# Predicted effects of mutations in a three-helix minibinder against SsrA-binding protein

The target is the bacterial SsrA-binding protein, which works with tmRNA to rescue stalled ribosomes; the chain shown may be one domain of it.

Target, SsrA-binding protein: MGRTIANNKKAYHDFFIKEKYEAGIELQGMEVKSIKSGKVSIKEAYVKNFHDELFIINMYVKKYEYHGFSDVDETRRRKLLLHRKEINKLKSKMQKEKLTLIPLQVYEKNRLIKVSIGLAKGKNLHDKRNELAKQDQKREMDKAIKELNR

Starting binder, 83 residues: GEEEQEELESSFAFFFGMYGDQYFDREEERQRQQGLSEREVRRRTYRRRRRLLLIVYRRVKPRYATRRLYRRLARRLRRQYLQ

Structure prediction before any mutation:
Amino acid sequence: MGRTIANNKKAYHDFFIKEKYEAGIELQGMEVKSIKSGKVSIKEAYVKNFHDELFIINMYVKKYEYHGFSDVDETRRRKLLLHRKEINKLKSKMQKEKLTLIPLQVYEKNRLIKVSIGLAKGKNLHDKRNELAKQDQKREMDKAIKELNR
Amino acid sequence: GEEEQEELESSFAFFFGMYGDQYFDREEERQRQQGLSEREVRRRTYRRRRRLLLIVYRRVKPRYATRRLYRRLARRLRRQYLQ
């Protein structure tokens, strides 16, 4: 494991992490500088399959302010780079086992930016700090979906 | 405080994005199999997700959702479905 740049600590509190995978990430050149300087967040991020590839969604990378004509979306989706066998394995497990793929860590390894992603299953937690509020958010989302469908 | 509020908002944004995608991706696939065009599928999903956002925002607003968060998530939906 290389130099850590960002962590998703709440993922370990919210989910059982069953398996971890290392992925590359397809970046624009200016984003690399922002990430290496720590201007990145994965607190709202998750991984999604789209057209048989895996993408990290809502990963925040601060816009490099002095880039002249770029209208860069700081939370644009970004393709994760994994071997085809790994992608196929992950897709199968997500569907069959009803698992979610969550980014856990952004780090530098051999001068490349890597993302650790976890195959995860949700927890029922009763941590007295913020967990009651987070469980309430999930319940309210479920209730809102039911209301939407009435 | 302010740090706790930001954490709750980030958690809400995460759940809204991830669980919303999980639910609506299945709905979209079913609609495609029924013969609806990609444009129709995405338009229907966008309208339903905007309505869902409003419903959830009104249900949770006093505790962990601000107008700023609502606007941010609405912008994300526009980028996701209307471009």

Every structure and every binding effect described here is computed; nothing has been measured at the bench.

The site on the target has two characters. One side is a helical stretch from A133 to N149, where M141, A144, I145 and L148 offer a greasy strip amid charged residues such as K134, D136, K138, E140, K143 and E147. The other side combines strand residues F15, Y46, K48 and I102 with loop residues K43, E44, N58 and D73. The binder lays helix 1 across both, with F14 among F15, E44, A45, Y46 and I102, and with D21 and D25 paired to K48. Helix 2 covers the greasy strip through L52, I55 and V56. Helix 3 reaches the loops, where R72 and R76 form salt bridges with E44.

1. The first mutant carries E7D and S10V, both near the start of helix 1. Relative to the starting design, the pair is predicted to make the interaction with the target neither stronger nor weaker. E7 and S10 begin with only marginal contact, E7 near K10 and S10 near K43 and E44. D7 forms salt bridges with K10 and K134, and V10 packs against K10, K43 and E44. Valine cannot pair with these charged neighbors, which may offset the gain at position 7, though the two mutations are not separated. The starting design remains the incumbent.

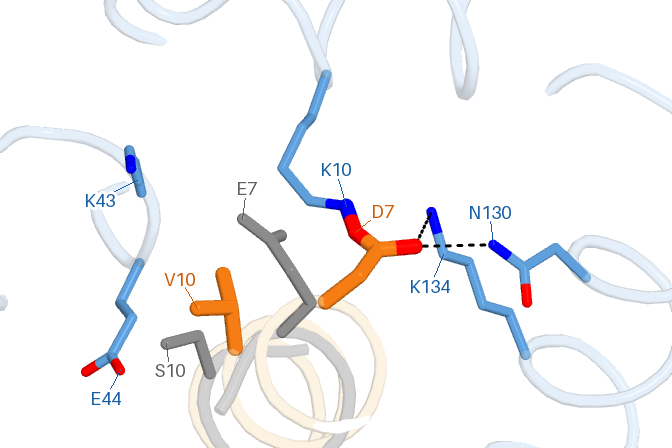
E7D and S10V, with target residues K10, K43, E44, N130 and K134; the old side chains are gray, the new ones orange and the target's blue. Only one of the repeated predictions is pictured each time, with dashes for its possible hydrogen bonds; the description keeps to bonds found in a majority of the models.

2. The next mutant returns to the starting sequence and changes only S10H in helix 1. Following S10H, the binder–target complex is predicted to show improved binding. The serine sits near K43 and E44 without engaging them much; the histidine packs against both and hydrogen-bonds to E44. A larger, polar side chain probably suits this charged patch better than a small one. H10 is carried forward in the new incumbent.

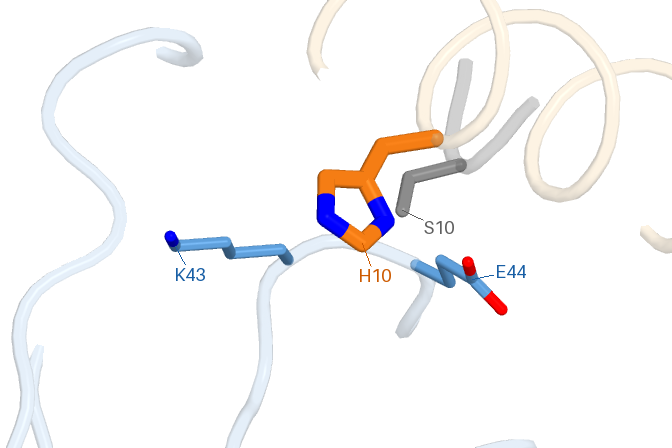
S10H, with target residues K43 and E44.

3. This mutant combines H10Y in helix 1 with L52M in helix 2. Adding both to the binder should make binding weaker, by prediction. Y10 still packs against K43 and E44 but loses the hydrogen bond to E44. M52 trades A144 for M141 and L148 while keeping I145, and nearby I55 and V56 each lose a contact on the same target helix. The bulkier tyrosine may fit its spot poorly, but the pair cannot say which mutation is responsible. The incumbent stands.

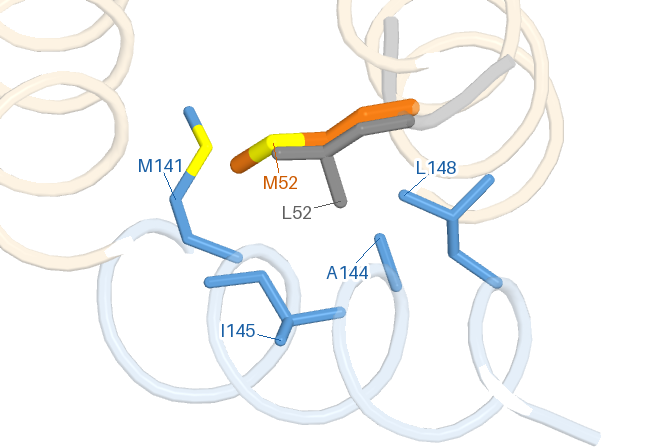
L52M, with target residues M141, A144, I145 and L148.

4. Three mutations come together here: L8E and H10S in helix 1, and V60S in the loop after helix 2. The triple mutant's predicted affinity probably stays level with the incumbent's. E8 keeps the backbone hydrogen bond to Q137 but gives up L8's packing on A133. S10 retains a hydrogen bond to E44 and loses contact with K43, while S60 nearly lets go of E140. Y19 meanwhile gains contacts with M141, D142 and I145, which may compensate. None of the three is adopted.

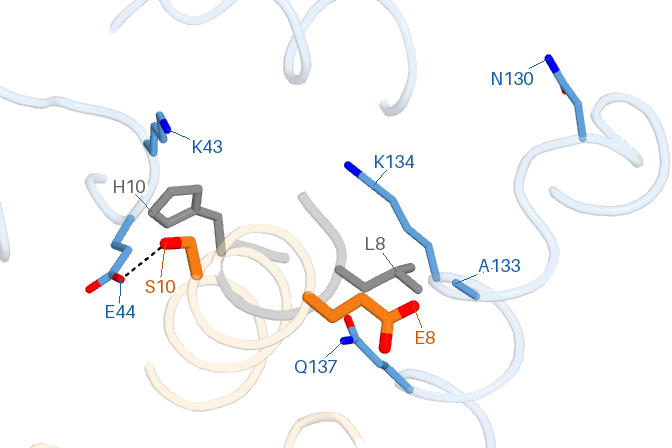
H10S and L8E, with target residues K43, E44, N130, A133, K134 and Q137.

5. H10Y now appears alone. Relative to the incumbent, it is predicted to make the interaction with the target much weaker. As before, tyrosine keeps the packing against K43 and E44 and loses the hydrogen bond to E44; E7 also loses its contact with K10. The likeliest reading is that the larger aromatic ring is poorly accommodated here. The prediction is harsher than for H10Y with L52M, so L52M has not been shown to do harm. H10 stays.

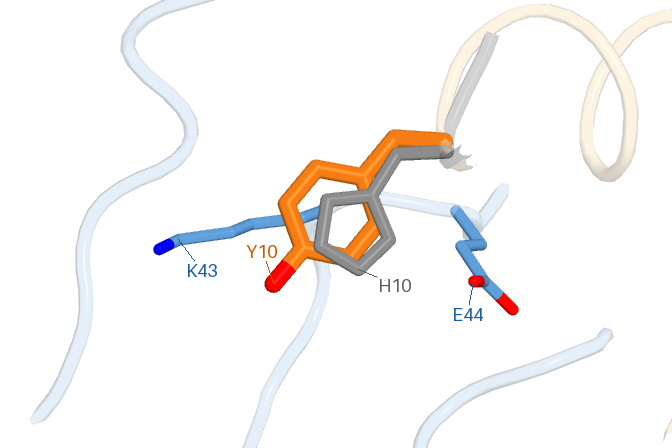
H10Y, with target residues K43 and E44.

6. This mutant pairs S11V in helix 1 with Y64L in the loop between helices 2 and 3. Following S11V and Y64L, the binder–target complex is predicted to show severely impaired binding. In the incumbent, S11 packs against K134 and hydrogen-bonds to Q137, while Y64 hydrogen-bonds to D136 and lies against D136 and Q137. The model does not place the mutant reliably, so no new contacts can be read. Both mutations swap a polar group for a greasy one beside polar target residues, which may contribute. The incumbent is kept.

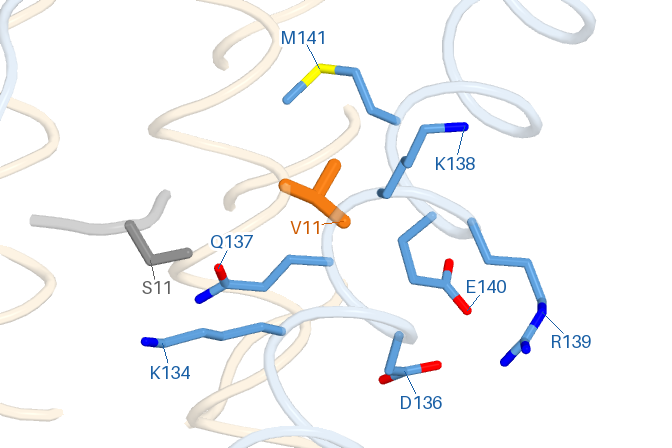
S11V laid onto the earlier design's pose, with target residues K134, D136, Q137, K138, R139, E140 and M141.

7. R63L changes a residue in the same loop. Adding R63L to the binder should make binding no different, by prediction. R63 forms a salt bridge with D136; L63 has no lasting contact with the target, and Y64 loses its own hydrogen bond to D136. Elsewhere, R58 gains a salt bridge with E147, and Y19 and L52 reach M141. These gains may balance the lost charge pairing. R63 remains in the incumbent.

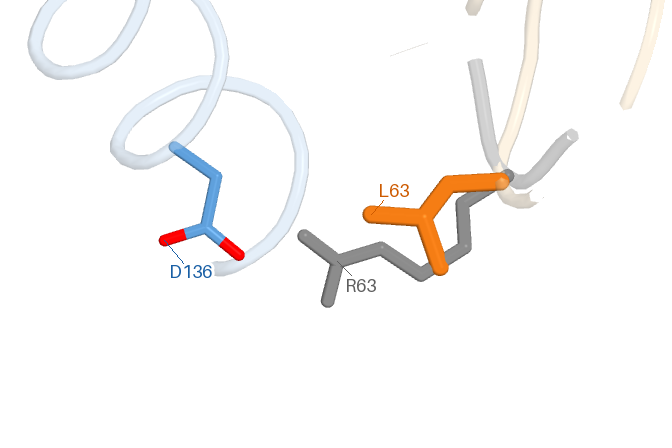
R63L, with target residue D136.

8. The next mutant joins S11R in helix 1 to V56L in helix 2. Its predicted affinity probably rises above the incumbent's. S11 gives up its hydrogen bond to Q137, and R11 instead forms a salt bridge with D14 while still packing against K134. L56 keeps V56's contacts with M141 and A144 and adds E140. Opposite charge at D14 and a larger greasy side chain over the target helix both make sense, but the gain belongs to the pair. R11 and L56 enter the new incumbent.

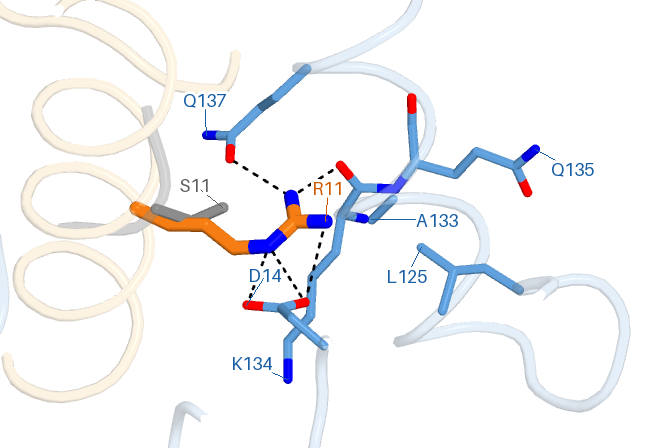
S11R, with target residues D14, L125, A133, K134, Q135 and Q137.

9. E7D in helix 1 returns, now with I55Y in helix 2. Relative to the incumbent, the pair is predicted to make the interaction with the target neither stronger nor weaker. D7 keeps the packing on K10 and adds a salt bridge with it. Y55 retains A144 and E147 but loses L148, and neighboring R59 loses its salt bridge with E140. The shorter acid still suits a lysine, and its new pairing may offset the losses in helix 2. Neither mutation is carried forward.

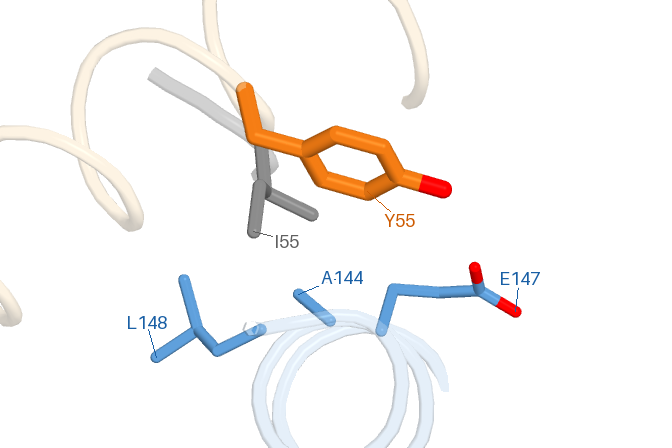
I55Y, with target residues A144, E147 and L148.

10. I55A trims the same helix 2 position to a methyl group. Following I55A, the binder–target complex is predicted to show unchanged binding. I55 packs against A144, E147 and L148; A55 keeps only slight contact with A144. Neighboring greasy residues such as L52 and L56 may cover enough of this surface to make the isoleucine dispensable. I55 nevertheless stays in the incumbent.

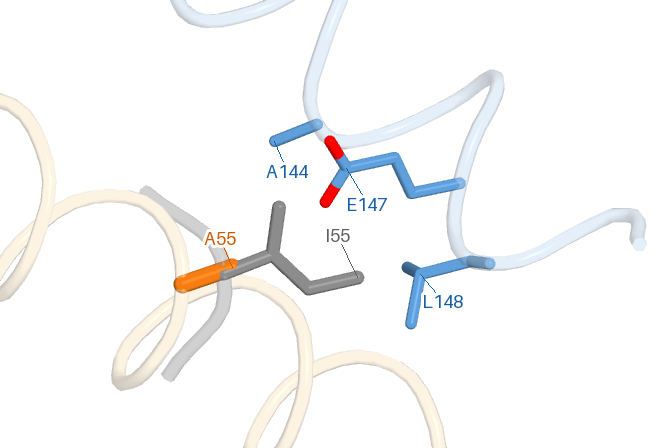
I55A, with target residues A144, E147 and L148.

11. Three helix 1 mutations are combined here: R11T, M18W and D21N. Adding them to the binder should make binding much weaker, by prediction. In the incumbent, R11 pairs with D14 and packs against K134, M18 rests on Y46 and T100, and D21 forms a salt bridge with K48 and a hydrogen bond to Y46. The mutant has no dependable modelled placement, so its contacts remain unknown. Removing two charges that face opposite charges is a plausible cause, but the mutations are not separated. The incumbent is unchanged.

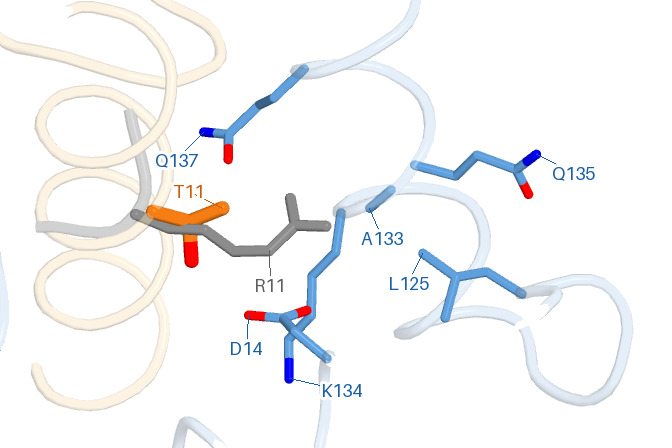
R11T laid onto the earlier design's pose, with target residues D14, L125, A133, K134, Q135 and Q137.

12. This mutant carries R51E in helix 2, V60S in the following loop and Y81R in helix 3. Its predicted affinity probably rises above the incumbent's. E51 packs against L148 just as R51 did, S60 loses V60's contact with E140, and position 81 has no lasting target contact before or after. Q80 gains a hydrogen bond to N58 and Q83 one to D73, while R79 loses its salt bridge with D73. These contacts do not clearly explain the gain, which belongs to the trio. All three mutations join the new incumbent.

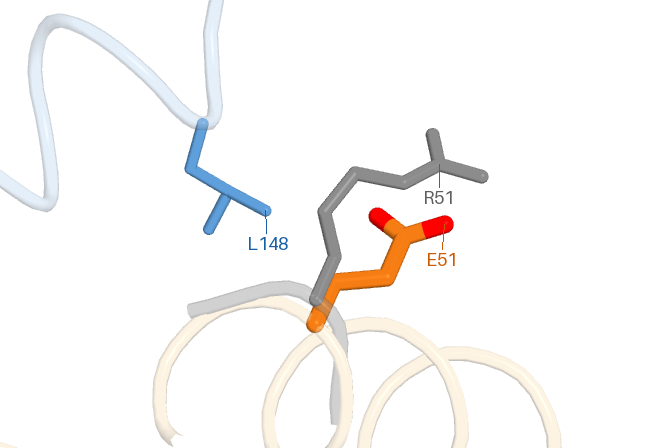
R51E, with target residue L148.

13. R11Q in helix 1, R58A in helix 2 and R76K in helix 3 come together. Relative to the incumbent, they are predicted to make the interaction with the target much weaker. Q11 gives up the salt bridge with D14 and packs on Q137; A58 loses the salt bridge with E147. K76 leaves E44 and N58, forming a salt bridge with D73 and hydrogen bonds to T75, including its backbone. The combined loss of three charge pairings probably matters, though no single mutation can be blamed. The incumbent holds.

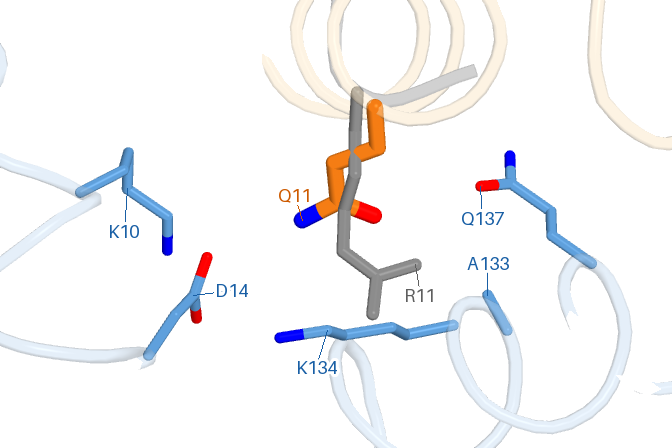
R11Q, with target residues K10, D14, A133, K134 and Q137.

14. R72E reverses a charge in helix 3. Following R72E, the binder–target complex is predicted to show impaired binding. R72 forms a salt bridge with E44; E72 loses it and makes only faint contact with T75. The hydrogen bonds from Q80 to N58 and from Q83 to D73 disappear too. Placing one acid near another probably replaces attraction with repulsion. R72 is retained.

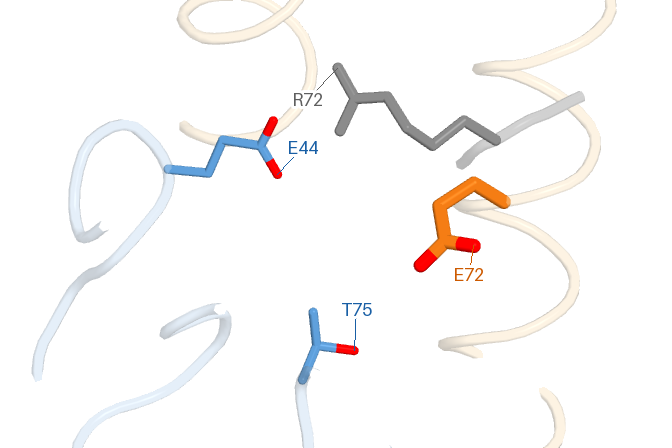
R72E, with target residues E44 and T75.

15. H10S restores the original helix 1 residue within the current incumbent. Adding H10S to the binder should make binding no different, by prediction. H10 packs against K43 and E44 and hydrogen-bonds to E44, whereas S10 only grazes K10, K43 and E44. The advantage predicted for histidine in the starting design therefore does not reappear here, perhaps because the other polar contacts now suffice. H10 stays in the incumbent.

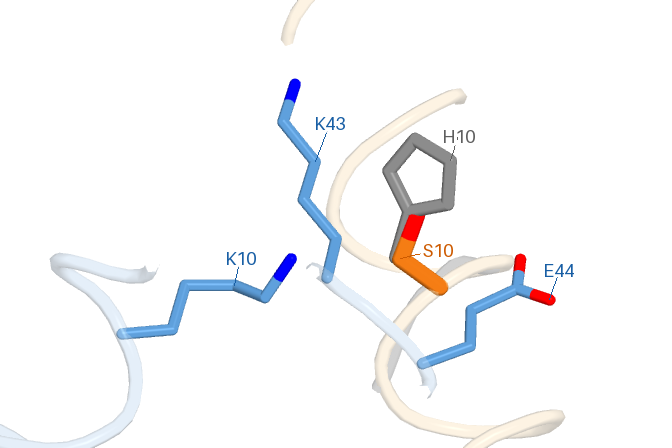
H10S, with target residues K10, K43 and E44.

16. This mutant combines E7M and F12Y in helix 1 with R48V in helix 2. Its predicted affinity probably sinks far below the incumbent's. E7 has a salt bridge with K10, F12 touches Q137 only lightly, and R48 packs against L148 and hydrogen-bonds to N149. The model gives no trustworthy position for the mutant, so the replacement contacts are unknown. Methionine and valine cannot supply the lost charge and polar pairing, a likely but unseparated contribution. The incumbent remains.

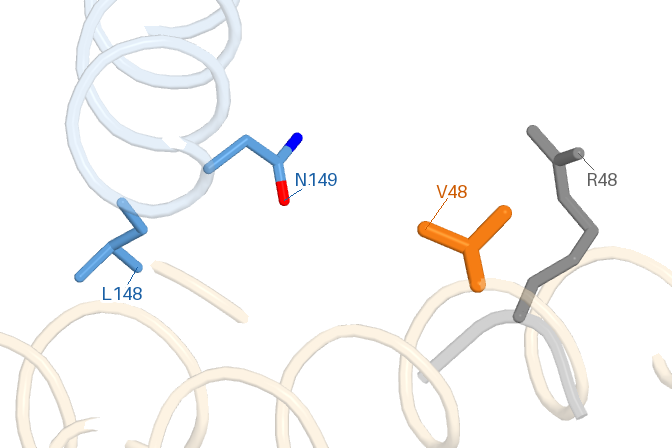
R48V, with target residues L148 and N149.

17. F15N in helix 1 is paired with R59Q in helix 2. Relative to the incumbent, the pair is predicted to make the interaction with the target neither stronger nor weaker. F15 packs on D14 and Q137, while N15 has only light contact with Q137, K138 and M141. R59 pairs with E140 and E147 but also lies near the like-charged K143; Q59 only skims these residues. Relief from that repulsion may offset the lost salt bridges. Neither mutation is adopted.

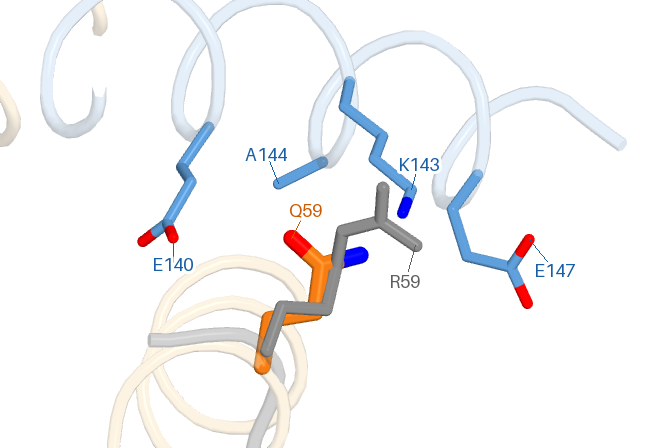
R59Q, with target residues E140, K143, A144 and E147.

The overall best is therefore the mutant from paragraph 12, which carries S10H, S11R, R51E, V56L, V60S and Y81R and is predicted to bind far better than the starting design.

Final binder: GEEEQEELEHRFAFFFGMYGDQYFDREEERQRQQGLSEREVRRRTYRRRRELLLILYRRSKPRYATRRLYRRLARRLRRQRLQ

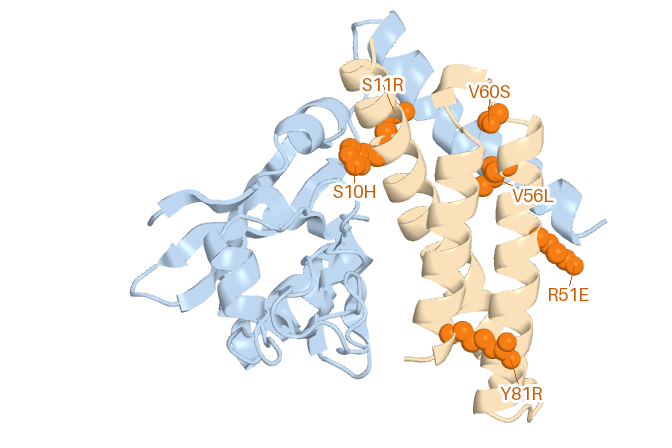
The whole final complex, with the target pale blue, the binder pale orange and the side chains that differ from the start shown as orange spheres.

What this target wants, as far as the predictions go, is charge matched residue by residue around a greasy core. The clearest case is binder position 72, where arginine faces E44 and the reversed charge alone is predicted to weaken binding. Arginine at 11, facing D14, and at 76, facing E44, looks favorable too, though the evidence comes from combined mutations. An acid at 7 suits K10, and aspartate does about as well as glutamate there. D21 and D25 face K48; D21 was changed only within a weaker trio, and D25 never was.

The greasy contacts come from F14, around Y46 and I102, and from L52 and L56, over M141 and A144. F14 was never varied, so its importance is inferred from its contacts alone. Position 55 tolerates alanine, and position 63 tolerates leucine despite losing a salt bridge. At position 10, the predictions disfavor tyrosine, while histidine helps in one background and merely equals serine in another. The predictions favor keeping the matched charges, avoiding reversed charge near E44 and bulky aromatics at position 10, and testing combined mutations singly before crediting any of them.